Engineer: The target is a lipoyl-binding domain-containing protein from Alphaproteobacteria, possibly just one domain of it: MSDLKDITLPDLGEGVTEATLVEWLVETGAAFKAGDTLVEIMTDKVSMEVDAAEDGTLVETLVANDTEVAAGTILGQYRPAGA

The starting antibody Fv, numbered sequentially along its heavy (H:) and light (L:) chains, is: VH: QVQLTESGPGLVAPSQSLSITCTVSGFTLSLNRMHWVRQPPGKGLEWLVVISYRGDTYYNSALKSRLSISKDNSKSQVFLKMNSLQTDDTAMYYCARSSQMDYWGQGTTLTVSS VL: DIELTQSPATLSVTPGDSVSLSCRASQSILIFLHWYQQKSHESPRLLIKYASQSASGIPSRFSGSGSGTDFTLSINSVETEDFGMYFCQQYVLGRLTFGGGTKLEIK

In silico complex, binder last:
């Protein structure tokens, strides 16, 4: 059953509805700790880090590098530590 | 537990060089940007430099000619070097992780005095 | 460079008052503004990230709002441990800047 959690692009404010997923920093199957950067997102003005909410393991990337995404897009999935 | 600890020389004479180390634990250094920030006594915060996850560096332009940053991911250490110290470089020096600076070290004091 | 202007420079209040601190950016930084508290003789502590998201362990009386150029940190019912300095910060175009700070002090 699903012990997986979604990695979702947050709302970027000011009517910004889309951004570019620049790069996944963690490979599928790799472990990470709370606060680690999982993926870098870019808008026309800023880069932002999508960081890990908790310790876990990256299970799947659903969006490739250099892909335009909208707010709320599920970027990938992870398994929390201890799940 | 996330921990950042700065260590440095404390007191340095003018015109000499500073070397400060930030030792980190509880997170993956190669997956985090690391910053150096200083605060002169009684004053605000001044950003100095960042090193990105892949080693790219960006410097405060006013200080760029005197600064360098490097890191050793395997030792979980970030290094700041600053040349040609002057008395107005006297400050508390902090390392901090990520662009949000969600964790800061306790800082190390540098006094530049003859 | 993007300048962050904080106002007021000093805010004198009585415990129990509710207050708002302002940070204005010289150009739009979307939601990429963070707020920090620094008590005397301590390192800065992250309060609010991305304009409105509470950092881990931060009391609910702290909240942030705004986007673009105008940002506000609100403290509902100030407590005695809240007195100190408050800074805003942005990181755009590879350059990080802090505002000059607001001192929250007892009246």
């Amino acid at each position: 059953m699903s012990d997986l959690k979604d990695i979702t692009l947050p709302d970027l404010g000011e009517g910004v509805t889309e951004a570019t997923l620049v790069e996944w920093l963690v490979e599928t199957g790799a472990a990470f700790k709370a606060g680690d950067t999982l993926v870098e997102i870019m808008t026309d003005k800023v880069s932002m880090e999508v960081d890990a909410a908790e310790d876990g393991t990256l299970v799947e990337t659903l969006v490739a590098n250099d892909t335009e995404v909208a707010a709320g897009t599920i970027l990938g999935q992870y398994r929390p530590a201890g799940a | 537990q996330v921990q950042l600890t700065e260590s440095g020389p404390g007191l340095v004479a003018p015109s000499q060089s500073l070397s400060i180390t930030c030792t980190v634990s509880g997170f993956t250094l190669s997956l985090n940007r690391m910053h150096w920030v200083r605060q002169p006594p009684g004053k605000g915060l001044e950003w100095l430099v960042v090193i990105s996850y892949r080693g790219d560096t960006y410097y405060n332009s006013a200080l760029k000619s005197r600064l360098s940053i490097s890191k050793d991911n395997s030792k979980s250490q970030v290094f700041l070097k600053m040349n040609s110290l002057q008395t107005d470089d006297t400050a508390m020096y902090y390392c901090a992780r990520s662009s949000q600076m969600d964790y800061w070290g306790q800082g190390t004091t540098l006094t530049v005095s003859s | 460079d993007i300048e962050l202007t904080q106002s007021p420079a000093t805010l004198s209040v009585t415990p129990g008052d509710s207050v708002s601190l302002s940070c204005r950016a010289s150009q739009s930084i979307l939601i990429f503004l963070h707020w920090y508290q620094q008590k005397s003789h301590e390192s800065p502590r992250l309060l609010i990230k991305y304009a409105s998201q509470s950092a881990s362990g931060i009391p609910s009386r702290f909240s942030g709002s705004g986007s673009g150029t105008d940002f506000t940190l609100s403290i509902n019912s100030v407590e005695t441990e809240d007195f100190g300095m408050y800074f805003c910060q942005q990181y755009v175009l590879g350059r990080l800047t802090f505002g000059g700070g607001t001192k929250l002090e007892i009246k």

Analyst: None of these binders has been made or tested, so every structure and binding effect is a prediction.

Engineer: The first design is H:R54K + H:S98L + L:L30D. H:Arg54 forms a salt bridge with target Glu23, H:Ser98 grazes target Glu49, and L:Leu30 rests on target Val16 and Val46. What happens?

Analyst: It comes out far behind the start in the prediction. No reliable binding pose emerges, so there are no new contacts to read and no way to single out one change.

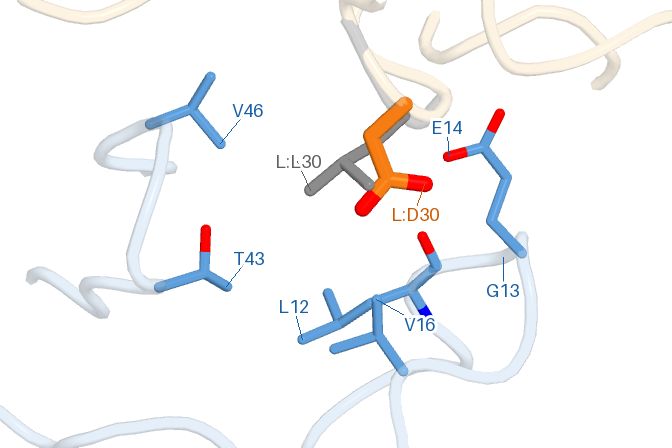
L:L30D, laid onto the starting pose near target Val16 and Val46, with the old side chain gray, the new one orange and target residues blue. The close-ups each come from a single predicted structure, whose polar contacts are dashed; some don't hold up in repeat predictions, and the text doesn't count them.

Engineer: What about H:Y53H? This CDR-H2 tyrosine lies against target Leu25 and Thr37 and hydrogen-bonds to Glu40.

Analyst: The predicted effect is negative, and the start remains the incumbent. The pose is again uncertain. Histidine is shorter and more polar, so it may struggle to cover the leucine while reaching the glutamate.

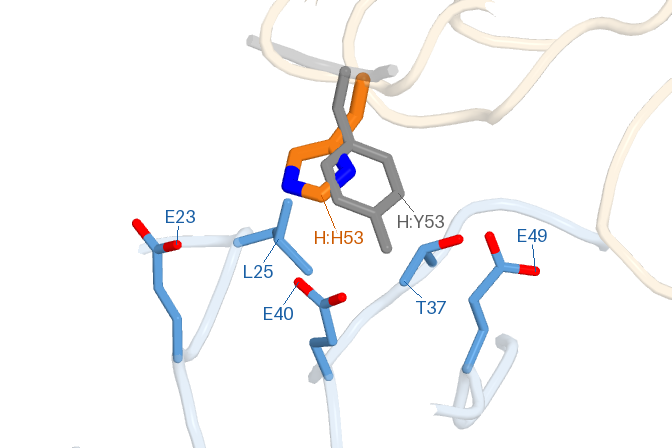
H:Y53H with target Leu25, Thr37 and Glu40.

Engineer: Take H:S52D + L:Q27D + L:L30E. Of the old residues, only L:Leu30 has steady contacts, with target Val16 and Val46.

Analyst: The modelled interface improves, and all three changes enter the incumbent. L:Glu30 lies against target Val16 and Lys45, while neither aspartate makes a lasting contact. Glutamate's carbon stem may preserve some packing while its charge suits the lysine, but the changes arrive together, so none can take the credit.

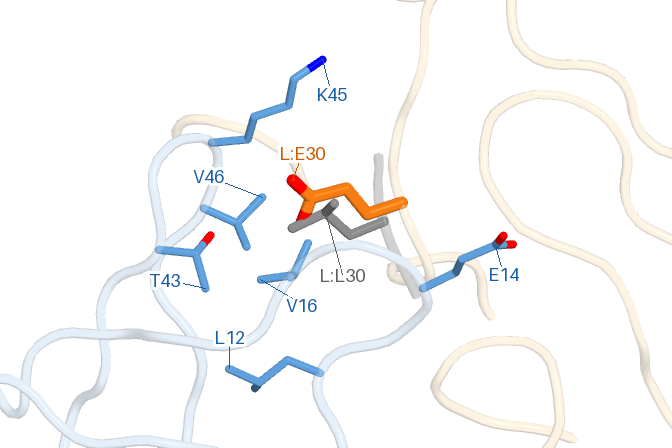
L:L30E with target Val16, Lys45 and Val46.

Engineer: How does L:F32R fare? The phenylalanine, in CDR-L1, covers target Val46 and Met48.

Analyst: It comes out behind in the prediction. Arginine keeps both contacts, adds target Ser47 and bonds to its backbone, and H:Gln100 gains a hydrogen bond to target Asp51. However, H:Arg33 stops packing on target Glu49, and L:Glu30 sits near the like-charged target Asp44. Those shifts, or a charge against nonpolar residues, may outweigh the gains.

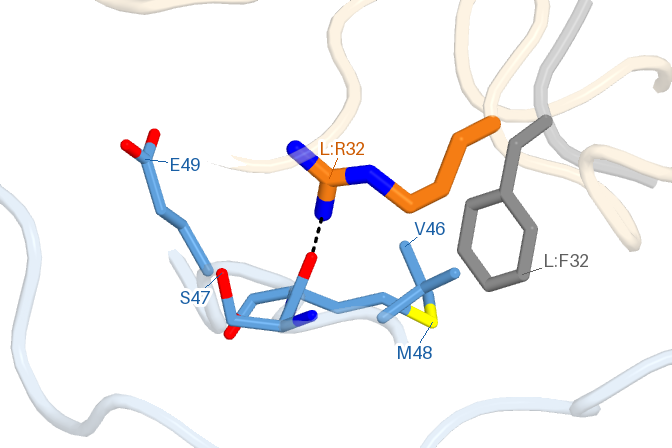
L:F32R with target Val46, Ser47 and Met48.

Engineer: And H:R97A, where the CDR-H3 arginine leans on target Gly35?

Analyst: The modelled interface deteriorates. Alanine makes no steady contact, H:Tyr53 loses its packing on target Thr37, and L:Glu30 lies close to target Asp44. The arginine may support neighbouring loops as well as touching the target.

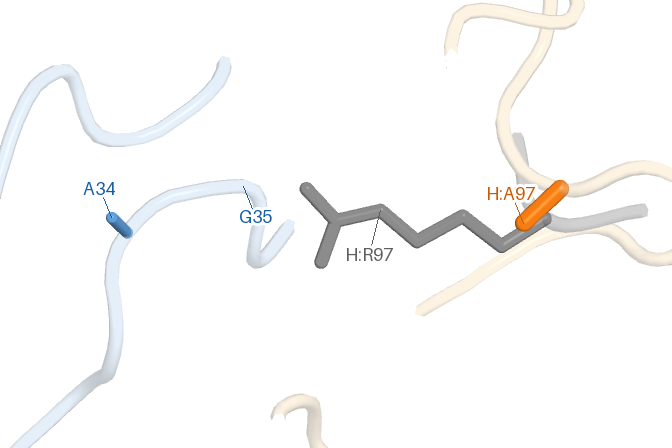
H:R97A with target Ala34 and Gly35.

Engineer: Consider L:F32N, again replacing the ring that covers target Val46 and Met48.

Analyst: This comes out ahead in the prediction and becomes the incumbent. Asparagine still touches Val46 and hydrogen-bonds to the backbone of target Ser47. L:Ile31 picks up Met48, and L:Lys49 forms a salt bridge with target Asp51. Arginine makes that backbone bond too, so the advantage probably lies in making it with a small, neutral side chain.

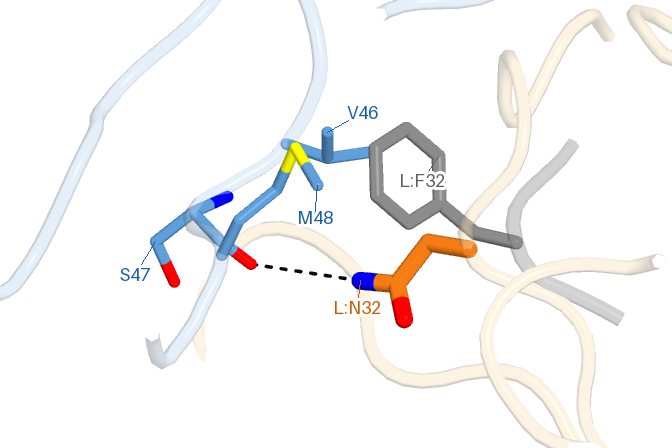
L:F32N with target Val46, Ser47 and Met48.

Engineer: What of H:N32K + H:S99H + L:E30Y? H:Asn32 hydrogen-bonds to target Asp36, and H:Ser99 holds target Glu49 through backbone and side chain. L:Glu30 now touches target Val16 and bonds to Thr43.

Analyst: The predicted effect is strongly negative. H:Lys32 reaches target Gly35, Asp36, Thr37 and Asp51, but H:His99 gives up Glu49 and only brushes Ser47. L:Tyr30 rests on target Val16 and Val46 without the Thr43 bond. H:Arg97 and L:Ile31 also lose their packing. The lysine's new contacts apparently cannot offset these losses, though the blame cannot be divided.

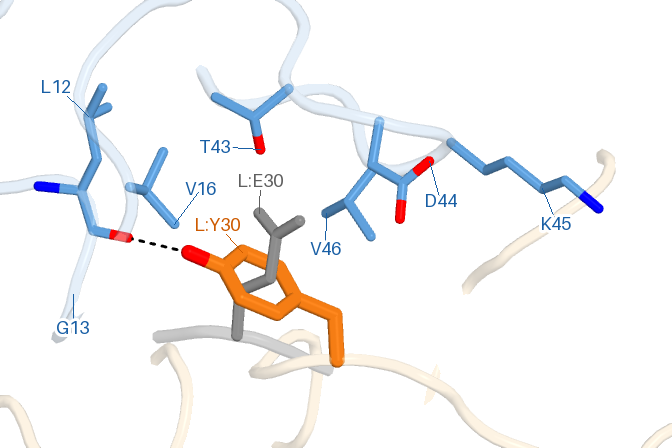
L:E30Y with target Val16, Thr43 and Val46.

Engineer: What does L:K49E do? That framework lysine pairs with target Asp51.

Analyst: The design falls behind the incumbent in the prediction. The glutamate has no steady partner. H:Gln100 bonds to Asp51 and H:Asp102 no longer sits near that like charge, but trading a positive charge for a negative one beside an acidic patch likely costs more.

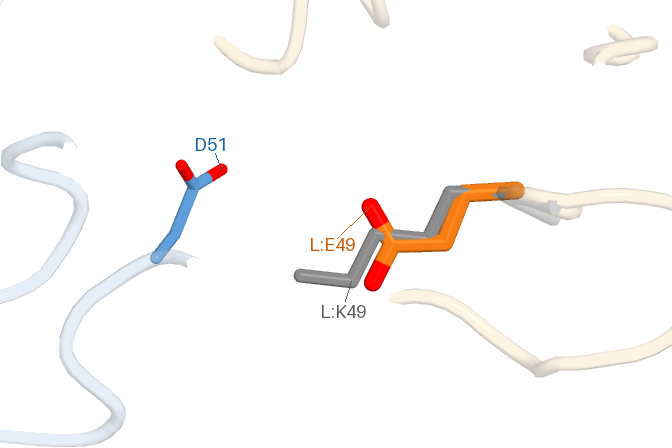
L:K49E with target Asp51.

Engineer: Take H:L31T. This CDR-H1 leucine nestles against target Leu25, Val26 and Asp36, and its backbone makes hydrogen bonds with Thr37.

Analyst: The modelled interface deteriorates sharply. Threonine retains one backbone bond to Thr37 and none of the packing. The L:Lys49 salt bridge also goes, although H:Tyr53 regains its bond to target Glu40. Threonine is probably too short and polar for this largely hydrophobic spot.

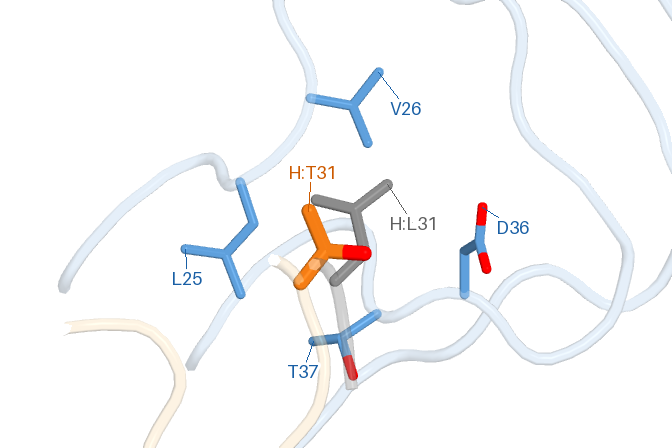
H:L31T with target Leu25, Val26, Asp36 and Thr37.

Engineer: How about H:T28I + L:K49T + L:Q53I? H:Thr28 bonds to target Asp36 through backbone and side chain, L:Lys49 pairs with target Asp51, and L:Gln53 skims target Pro10.

Analyst: It comes out well behind in the prediction. H:Ile28 only brushes target Ala31, Phe32 and Asp36, and neither new light-chain residue holds a contact. H:Gln100 gains a bond to Asp51. Stripping polar partners from two aspartates is a plausible cause, with each change's share unknown.

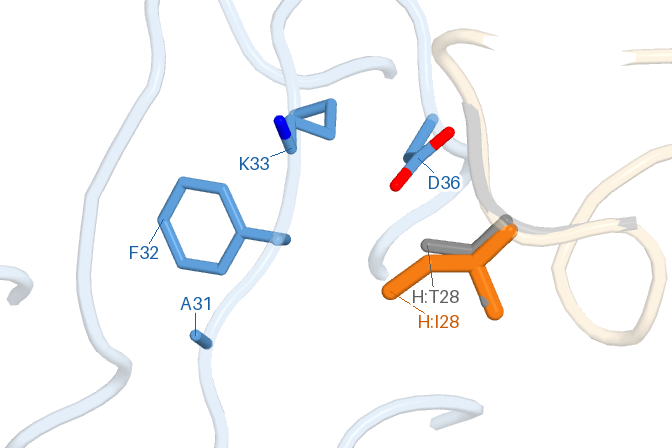
H:T28I with target Ala31, Phe32, Lys33 and Asp36.

Engineer: And H:L31Y, replacing the same leucine that sits on target Leu25, Val26 and Asp36 and bonds to Thr37?

Analyst: The predicted effect is heavily negative. Yet tyrosine keeps all that packing and the backbone bonds, so the contacts do not explain it. With threonine also faring badly, the site may need something close to leucine in size and shape.

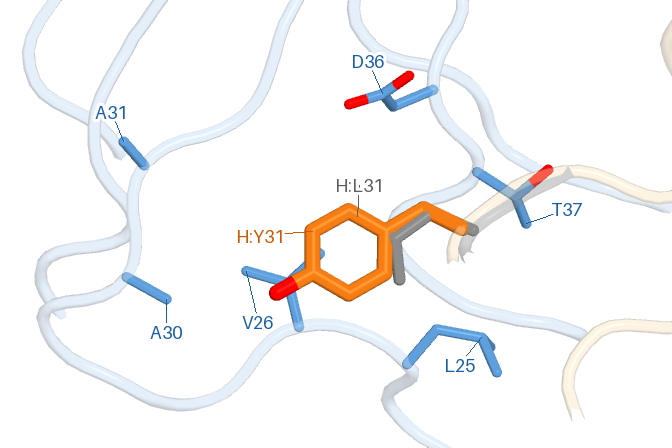
H:L31Y with target Leu25, Val26, Asp36 and Thr37.

Engineer: What happens with H:Q100K? In the incumbent, this CDR-H3 glutamine hydrogen-bonds to target Glu49.

Analyst: The modelled interface improves, making this the new incumbent. Lysine forms salt bridges with both target Glu49 and Asp51. L:Lys49 loses its own bridge to Asp51, and L:Ile31 leaves target Met48. One flexible positive side chain serving two carboxylates seems to more than compensate.

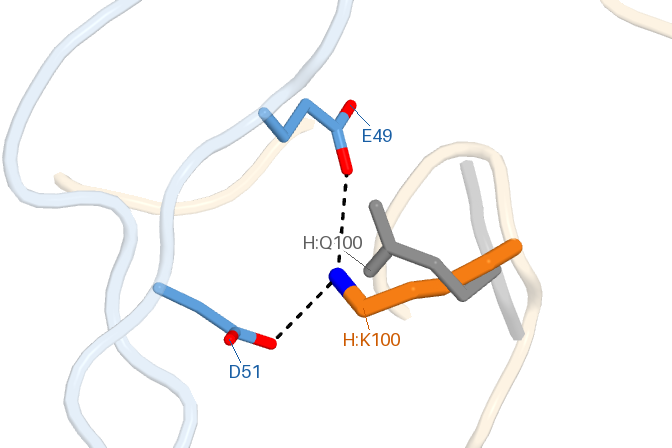
H:Q100K with target Glu49 and Asp51.

Engineer: Next door is H:S99N. The serine makes backbone and side-chain hydrogen bonds to target Glu49.

Analyst: The prediction is about level, so serine stays. Asparagine keeps both bonds and adds packing on Glu49, while L:Asn32 loses its bond to the target Ser47 backbone. The gain and loss may cancel.

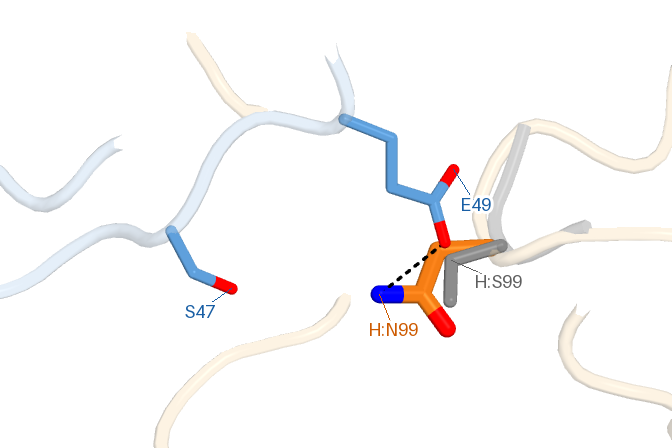
H:S99N with target Ser47 and Glu49.

Engineer: What about H:R97E, reversing the charge of the arginine that rests on target Gly35?

Analyst: The modelled interface deteriorates greatly. Glutamate hardly reaches Gly35, and L:Asn32 loses its bond to target Ser47. Alanine also fares worse here, which suggests that arginine's length or charge matters. An acid facing this acidic surface may add repulsion too.

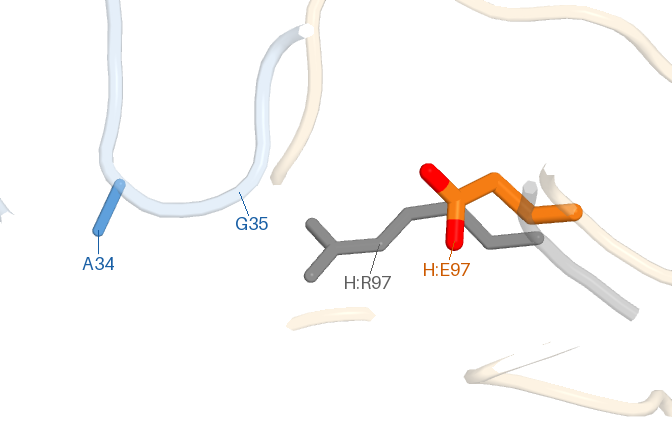
H:R97E with target Ala34 and Gly35.

Engineer: How does H:R54H compare? The arginine forms a salt bridge with target Glu23.

Analyst: The predicted effect is roughly neutral, and the incumbent keeps arginine. Histidine lies against Glu23 and hydrogen-bonds to it, while L:Ile31 regains target Met48. A hydrogen bond with some packing can apparently stand in for the salt bridge.

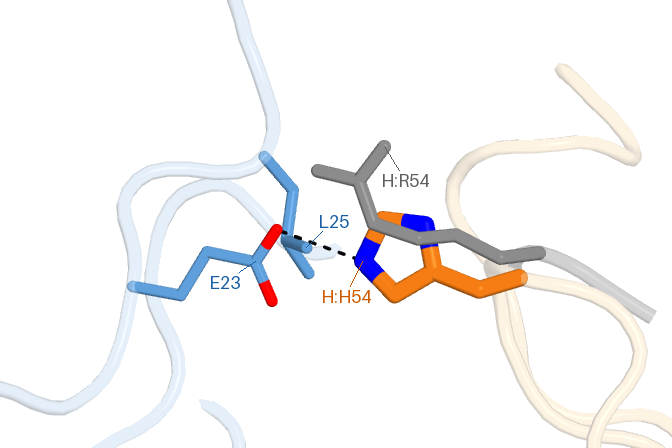
H:R54H with target Glu23 and Leu25.

Engineer: Consider H:R33K + H:K100Q + L:E30L. H:Arg33 bridges target Glu40 and Glu49, and H:Lys100 bridges Glu49 and Asp51. L:Glu30 touches target Val16 and Val46 and bonds to Thr43.

Analyst: That design lands far behind in the prediction. H:Lys33 keeps both salt bridges, but H:Gln100 scarcely touches Glu49. L:Leu30 rests on Thr43 and Val46 with no hydrogen bond, and L:Ile31 regains target Met48. Undoing the favourable H:Q100K probably contributes, though it need not explain the whole drop.

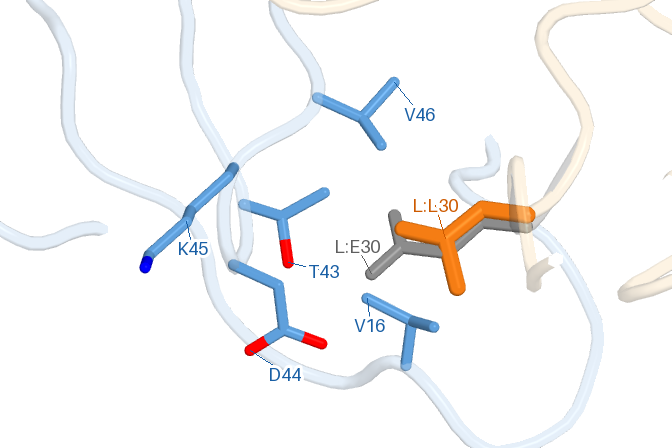
L:E30L with target Val16, Thr43 and Val46.

Engineer: And H:F27W + L:E30N + L:I31V? H:Phe27 grazes target Lys33 and Asp36, L:Glu30 holds target Val16, Thr43 and Val46, and L:Ile31 lies on target Leu12 and Gly13.

Analyst: The predicted effect is markedly negative. H:Trp27 makes the same faint contacts as phenylalanine. L:Asn30 only skims target Thr43, Asp44 and Val46, and L:Val31 has no steady contact. Shortening two neighbours likely loosens CDR-L1's hold, but no change is isolated.

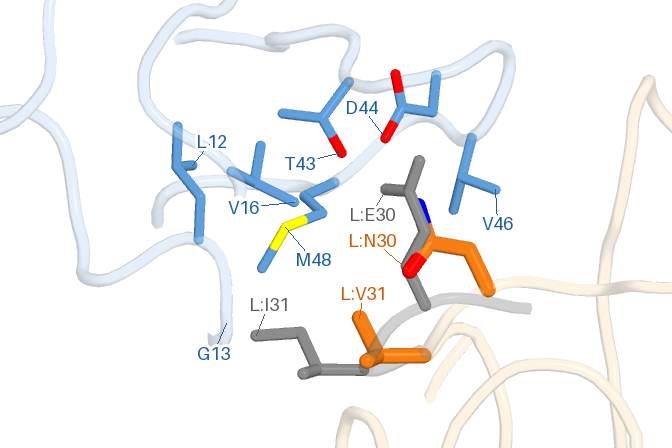
L:E30N + L:I31V with target Leu12, Gly13, Val16, Thr43 and Val46.

Engineer: Which design is best overall?

Analyst: The one carrying H:S52D + H:Q100K + L:Q27D + L:L30E + L:F32N. It comes out far ahead of the start in the prediction, with a confidently modelled interface: VH: QVQLTESGPGLVAPSQSLSITCTVSGFTLSLNRMHWVRQPPGKGLEWLVVIDYRGDTYYNSALKSRLSISKDNSKSQVFLKMNSLQTDDTAMYYCARSSKMDYWGQGTTLTVSS VL: DIELTQSPATLSVTPGDSVSLSCRASDSIEINLHWYQQKSHESPRLLIKYASQSASGIPSRFSGSGSGTDFTLSINSVETEDFGMYFCQQYVLGRLTFGGGTKLEIK

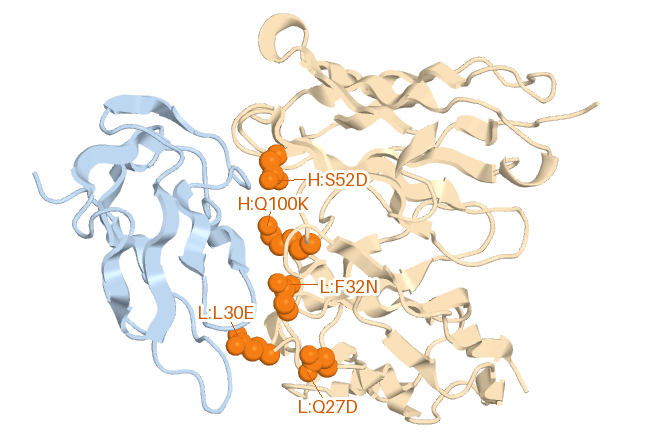
The whole final complex, with the target pale blue, the binder pale orange and side chains that differ from the start as orange spheres.

Engineer: So what does this target want from a binder?

Analyst: The predictions favor positive charges and hydrogen-bond donors facing its acidic residues. H:Arg33 pairs with target Glu40 and Glu49, and H:Lys100 with Glu49 and Asp51. Serine or asparagine at H:99 also holds Glu49, while arginine or histidine at H:54 serves target Glu23. H:Thr28 and H:Asn32 bond to target Asp36, though they are only ever changed alongside other residues.

Around target Leu25 and Thr37, the predictions favor leucine at H:31 and tyrosine at H:53, with arginine at H:97 against target Gly35. On the light chain, they favor a small, neutral donor at L:32 for the target Ser47 backbone, beside L:Tyr50 on target Met48. L:Glu30 and L:Ile31 cover target Leu12, Gly13, Val16 and Val46, although their individual worth is unresolved.

The changes to avoid, by these predictions, are acids at H:97 or L:49, alanine at H:97, threonine or tyrosine at H:31, histidine at H:53 and arginine at L:32. Extra contacts at one position are no guarantee of better predicted binding, especially when others are lost elsewhere.